# Fitting a minibinder to protoporphyrinogen IX dehydrogenase

The surface covered by this binder centres on a largely hydrophobic helix, running from valine and leucine at one end to tyrosine, methionine and threonine at the other. Arginines dot the patch, and neighbouring helices and loops extend it. It belongs to protoporphyrinogen IX dehydrogenase [quinone] from Pseudomonadota.

Target sequence: MNNILILYSTTDGHTIKISQRIQLVLEKVGHEVKVLPIASADVNELHASDKIIIGASIRYGKHQKEVVDFVSEYKSLLEEKPSVFFSVSVVARKPNRNTPETNPYVKKFLSGISWKPDAIGIFAGKIDYPKYGVLDRTIIRLIMYMTKGPTDPNAVVEFTDWDKVESFGQMVGEM

Starting binder: QESEKRRKKMRKELKKAIKKLRKTYSAKTIRRFFKILKDIIVDYLEMFDYSEEQKKEAKELYREISALEREFNKLERKR

Predicted structure:
Amino acid sequence: MNNILILYSTTDGHTIKISQRIQLVLEKVGHEVKVLPIASADVNELHASDKIIIGASIRYGKHQKEVVDFVSEYKSLLEEKPSVFFSVSVVARKPNRNTPETNPYVKKFLSGISWKPDAIGIFAGKIDYPKYGVLDRTIIRLIMYMTKGPTDPNAVVEFTDWDKVESFGQMVGEM
Amino acid sequence: QESEKRRKKMRKELKKAIKKLRKTYSAKTIRRFFKILKDIIVDYLEMFDYSEEQKKEAKELYREISALEREFNKLERKR
Repeated sequence: MNNILILYSTTDGHTIKISQRIQLVLEKVGHEVKVLPIASADVNELHASDKIIIGASIRYGKHQKEVVDFVSEYKSLLEEKPSVFFSVSVVARKPNRNTPETNPYVKKFLSGISWKPDAIGIFAGKIDYPKYGVLDRTIIRLIMYMTKGPTDPNAVVEFTDWDKVESFGQMVGEM
Repeated sequence: QESEKRRKKMRKELKKAIKKLRKTYSAKTIRRFFKILKDIIVDYLEMFDYSEEQKKEAKELYREISALEREFNKLERKR
């Protein structure tokens, strides 16, 4: 039994759902899990944890600055414990973009930080065009246009491989 | 052929979206939005290892967004 901390940064709430599924997998086998927004975490919560999971979604082609700043500030503490990263993006729906070596957003993120996660998960997100404002819908439709994905403004498509998410959670529990 | 048809439809729908956004947002905000769209295409060209055909398609899209931006600015000067 471990105390496991999951910190997330999300744009549309789907990273929260992925975090909660990982929490469920880990709690099922007897771990204590706390899920927080990364902006709410402080050093006391890091010290109280045996393992740390950091999850971040992509917005407009970038992981958010709050994630980069957090892992830079707490690199030493993160590396003293089992610590892992997962990325959520719609481009990860593509088989040639769903690994750390093939996902360009993850490659860029890793090149810009000094923290070396012990493992990296790459998860596809969700499109829910009816919930977006005009700005976000237009930007996401442009991205989908370029990557040959759904552009119908009424489309609701979940690309997430939940078995992959659960397997990632199980792996972290066993670290 | 299919890519030209897709691109023409995307241009038409983007133009419609800009007109709708202008009802709520300032011209300054709309110009920033154009910059975001163009930056996404540049990131696509720089970060992904795509075929020359895919790169050509992305460059054509960039030109069309730039043309829409120039058209927008022309209309704003008439206001």

All structures and binding effects described here came from a predictive model, with no laboratory measurement behind them. Each design was built on the reference, meaning the best binder so far, and compared with it. The binder has 79 residues, so any higher number belongs to the target.

## Design 1: A17E/E57K

Were the binder to take on A17E/E57K, the predicted result would be weaker binding. Binder Ala17 had only grazed target Val134 and Thr138, whereas Glu17 formed a salt bridge with Arg137. However, reversing the charge at binder position 57 removed the bridge to Lys148, and binder Arg6 lost its hydrogen bond to the Tyr145 backbone. The new ion pair apparently could not compensate.

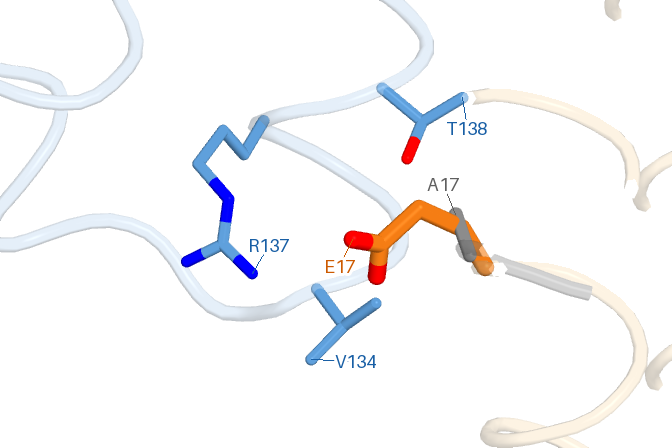
A17E beside target Val134, Arg137 and Thr138, with the old side chain gray, the new one orange and target residues blue. Here and below, any dashes link polar atoms that lie close in one sampled model; some don't hold up in repeat predictions, and the text doesn't count them.

## Design 2: F33Y/F48M

Swapping in F33Y/F48M gave a weaker predicted binder. Binder Phe33 had rested against target Leu135, Thr138 and Ile139, but the more polar tyrosine kept only Leu135. Binder Phe48 had nestled among Val91, Arg97, Pro104 and Tyr105, while methionine merely brushed Arg97. Either loss of packing could have been responsible.

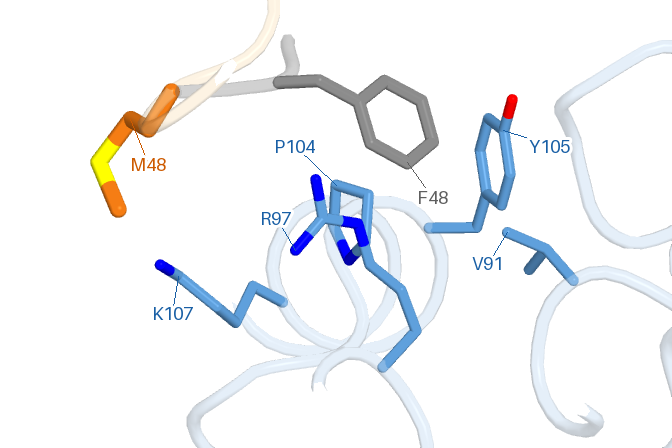
F48M with target Val91, Arg97, Pro104 and Tyr105.

## Design 3: E46K/M47I

The E46K/M47I variant was expected to bind about as tightly as the reference. Binder position 46 had no lasting target contact with either charge. Binder Ile47 kept methionine's contact with Pro104 but lost Tyr105, suggesting that this contact was dispensable here.

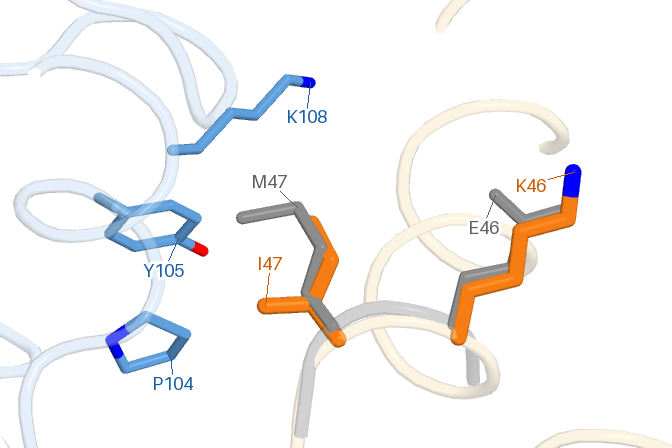
M47I and E46K with target Pro104, Tyr105 and Lys108.

## Design 4: L21Y/E57D

For L21Y/E57D, the prediction was no real gain or loss. Binder Tyr21 preserved leucine's packing against Val134 and Leu135, adding hydrogen bonds to Thr138 and the Val134 backbone. The binder's shorter Asp57 traded the Lys148 salt bridge for a hydrogen bond to Tyr145. These changes may have cancelled out.

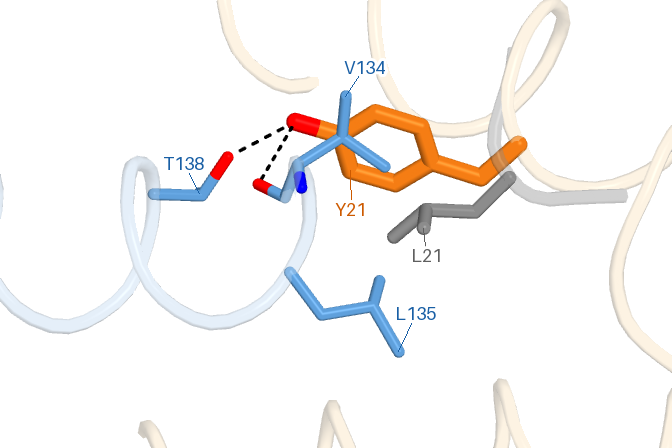
L21Y with target Val134, Leu135 and Thr138.

## Design 5: I40L/F48Y

Relative to the reference, I40L/F48Y weakened the modelled association. Binder Leu40 settled against Ile143, which isoleucine had only skimmed. But binder Tyr48 held none of phenylalanine's contacts, and its neighbour Met47 lost Tyr105. The added hydroxyl may have suited that mostly nonpolar patch poorly, though neither mutation was tested alone.

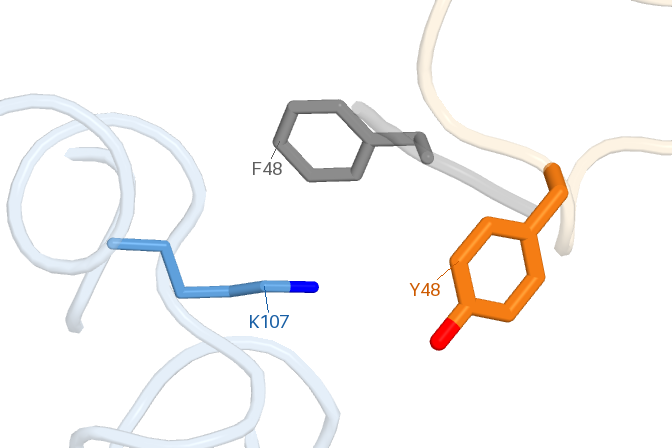
F48Y with target Lys107, the old binder laid onto the new pose.

## Design 6: M47S/I65F

Taking on M47S/I65F resulted in a loss of predicted affinity. The binder's small Ser47 retained Pro104 but not Tyr105, while its Phe65 met Leu142 just as isoleucine had. Elsewhere on the binder, Ser3 gained a hydrogen bond to Tyr145 as Arg6 lost one, Phe48 left Tyr105, and Glu57 lost its salt bridge. The cost may have been spread across the interface.

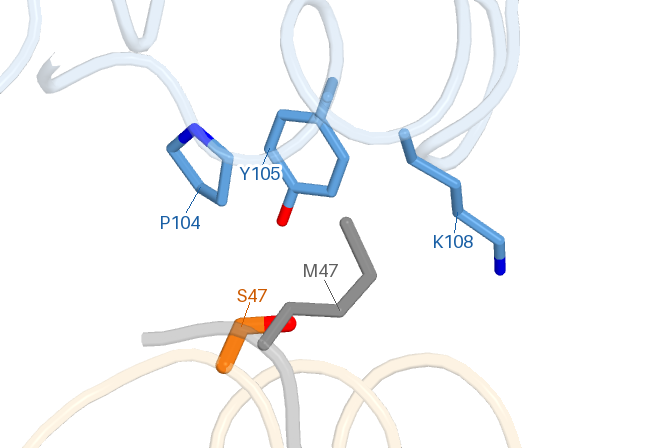
M47S with target Pro104, Tyr105 and Lys108.

## Design 7: S3H/Y25F

With S3H/Y25F swapped in, computed binding ended up much like that of the reference. Binder position 3 gave up a faint touch on Tyr145, and position 25 no longer leaned on Leu135. Neither contact seemed essential.

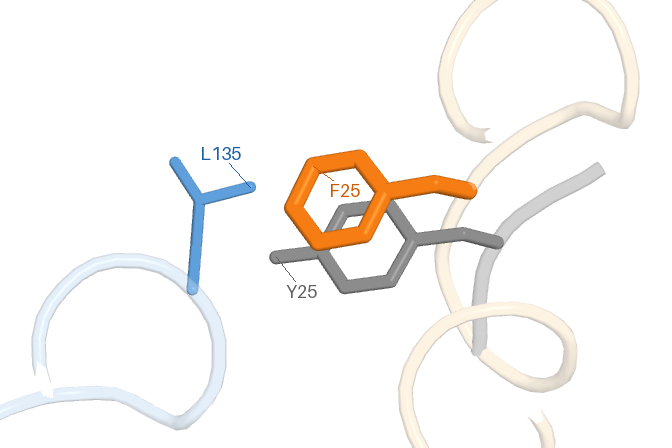
Y25F with target Leu135.

## Design 8: R6H/F48Y

One would expect R6H/F48Y to bind about as tightly as the reference. Binder His6 stayed against Tyr145, shedding both arginine's hydrogen bond and its proximity to the like-charged Lys148. Binder Tyr48 again disengaged, while binder Ile36 reached target Tyr60. Reduced repulsion or this new packing may have offset the lost phenylalanine contacts.

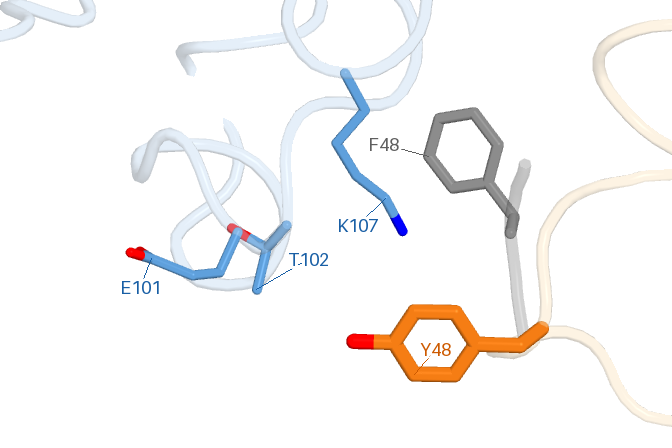
F48Y with target Glu101, Thr102 and Lys107, the old binder laid onto the new pose.

## Design 9: L37Q/F48Y

The L37Q/F48Y variant was one to drop, with worse predicted binding. Binder Leu37 had spanned Ile139 and Leu142, but glutamine kept only Leu142, plausibly because a polar amide matches these greasy side chains poorly. Binder Tyr48 was again detached. New links to Arg97, a salt bridge from binder Asp49 and a hydrogen bond from binder Tyr50, did not rescue the design.

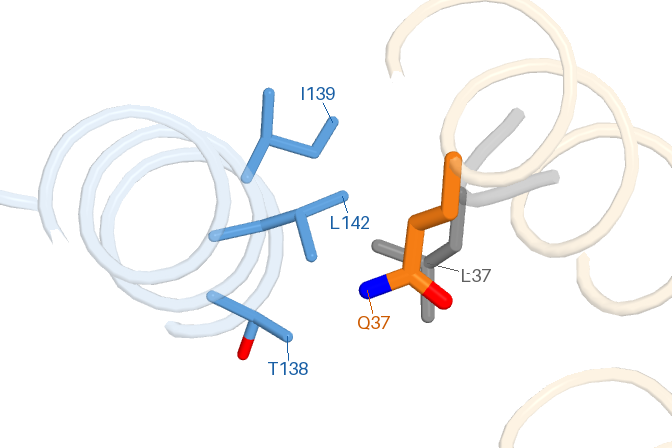
L37Q with target Thr138, Ile139 and Leu142.

## Design 10: R6M/I40M

Compared with the reference, R6M/I40M weakened the computed association. Binder Met6 kept arginine's packing against Tyr145 but lost its hydrogen bond. Binder Met40 replaced isoleucine's glancing contacts with firmer ones to target Tyr60, Ile139 and Ile143. With packing gained, the contacts did not readily explain the decline.

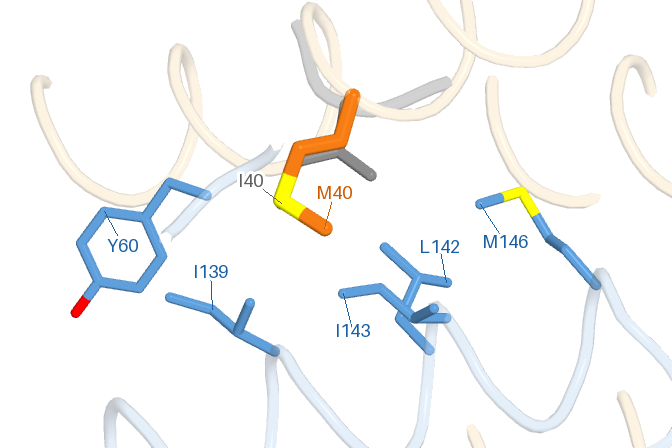
I40M with target Tyr60, Ile139, Leu142, Ile143 and Met146.

## Design 11: K20R/M47Q

Were the binder to adopt K20R/M47Q, predicted binding would hardly change. Binder position 20 left Val134 and put its positive charge near Arg137. Binder Gln47 kept Pro104 and exchanged Tyr105 for a hydrogen bond to Arg97, while neighbouring Phe48 lost Val91 and Tyr105. The new bond perhaps balanced those costs. The starting binder remained the reference.

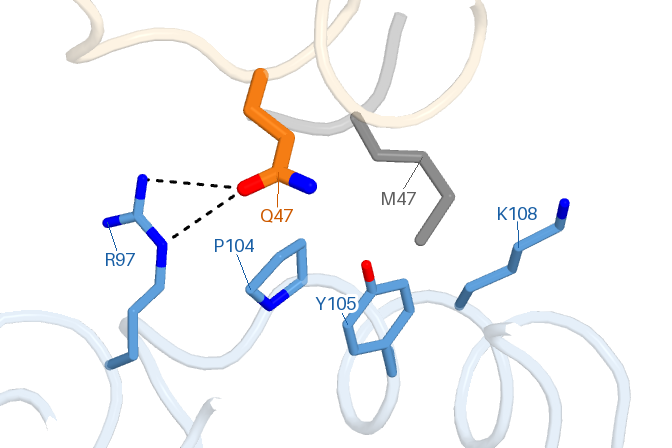
M47Q with target Arg97, Pro104 and Tyr105.

## Design 12: R7Y/T29D

Swapping in R7Y/T29D produced a stronger predicted binder. Binder Arg7 had hydrogen-bonded to Tyr145 through its backbone, whereas Tyr7 packed against that aromatic residue. Binder position 29 had no steady target contact before or after.

Elsewhere, the binder gained packing from Glu13 to Arg141 and from Ala17 to Thr138, plus a hydrogen bond from Tyr50 to the Met146 backbone. Its Arg6 no longer sat near Lys148, although Ile41 lost Met146 and Phe48 lost Tyr105. The benefit may have come from this wider resettling, and neither mutation could be credited alone. Both were carried forward in the new reference.

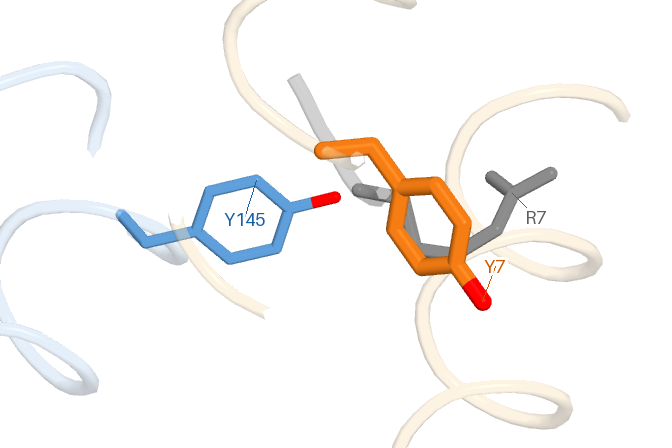
R7Y with target Tyr145.

## Design 13: M10I/Y44I

The M10I/Y44I variant was expected to bind more weakly than the new reference. Binder Met10 had reached Arg141, Leu142 and Tyr145, but isoleucine touched only Tyr145. Binder Ile44 kept Ile143, Met146 and Thr147 while losing tyrosine's contacts with Val91 and Tyr105, including a hydrogen bond to the latter. The shorter, branched side chains probably lacked the necessary reach at one or both sites.

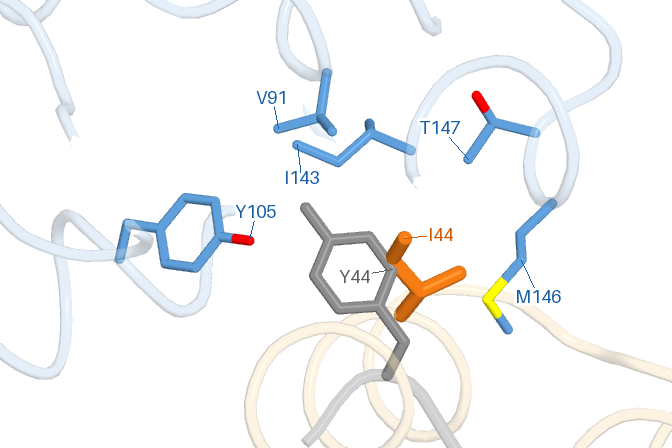
Y44I with target Val91, Tyr105, Ile143, Met146 and Thr147.

## Design 14: R6E/Y25F

The R6E/Y25F variant brought neither gain nor loss in predicted binding. Binder Glu6 abandoned arginine's packing against Tyr145, and binder Met10 lost Arg141, Leu142 and Tyr145. This time binder Phe25 kept Leu135 and added Val134, which may have compensated.

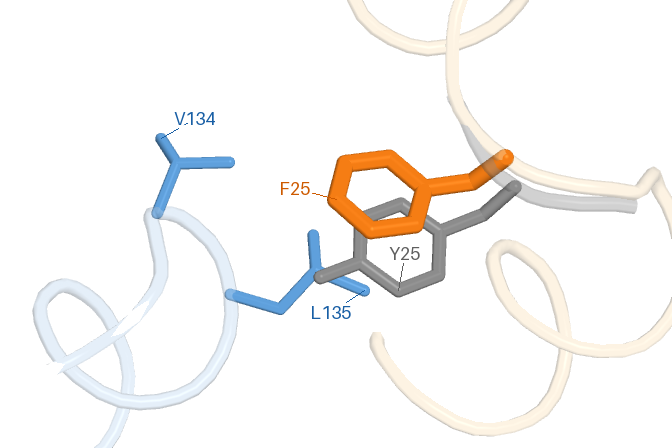
Y25F with target Val134 and Leu135.

## Design 15: R6I/L21S

Relative to the reference, R6I/L21S strengthened the modelled association, and both mutations were kept. Binder Ile6 lay against Tyr145 as arginine had, without bringing a positive charge toward Lys148. The binder's smaller Ser21 retained Leu135 but lost Val134.

Other binder contacts shifted too: Met10 reached Thr138, Leu45 met Met146, Glu13 stopped packing against Arg141, and Asp43 replaced Tyr44 as the hydrogen-bond partner of Tyr105. Since neither mutated residue added a contact, the gain may have been indirect.

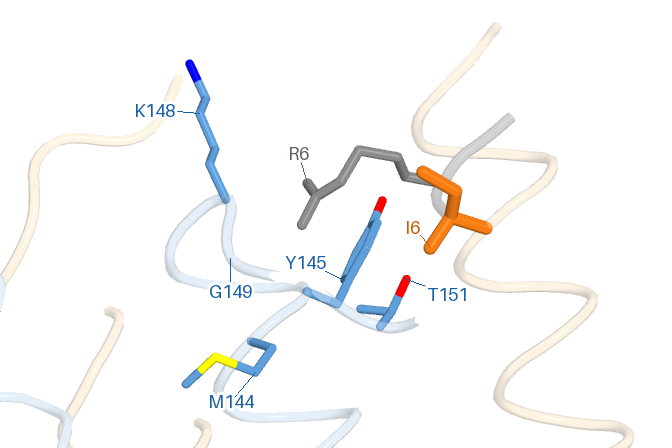
R6I with target Met144, Tyr145 and Lys148.

## The best design: R6I/R7Y/L21S/T29D

Design 15 was the best overall, with a confidently modelled interface and far better predicted binding than the starting binder.

Final sequence: QESEKIYKKMRKELKKAIKKSRKTYSAKDIRRFFKILKDIIVDYLEMFDYSEEQKKEAKELYREISALEREFNKLERKR

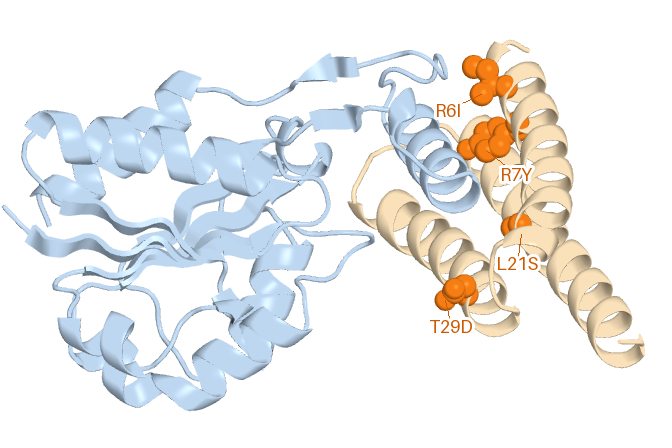
The final complex, with the target pale blue, the binder pale orange and the R6I/R7Y/L21S/T29D side chains as orange spheres.

## What this target wants

The predictions favored a hydrophobic face along the target helix from Val134 to Thr147. Binder Met10, Phe33, Ile36, Leu37, Ile40 and Tyr44 supplied much of it, with Phe48 covering Val91 and Arg97. The preferred side chains appeared to be long and flexible at binder position 10, aliphatic at 36, 37 and 40, and aromatic at 33, 44 and 48. Polar links completed the interface, from binder Glu13 to Arg141, Asp43 to Tyr105, and Tyr50 to the Met146 backbone.

Near target Tyr145, the predictions favored isoleucine and tyrosine over the binder's arginines at 6 and 7, although each arrived with a partner mutation and Tyr7 had no steady contact in the final model. Binder positions 25, 46 and 47 tolerated some variation.

On the evidence of paired mutations, the changes to avoid were added polarity at binder positions 33 and 37, isoleucine at 10 and 44, replacement of Ile40 or Phe48, and a positive charge at 57. An extra salt bridge or hydrogen bond was no guarantee of better predicted binding.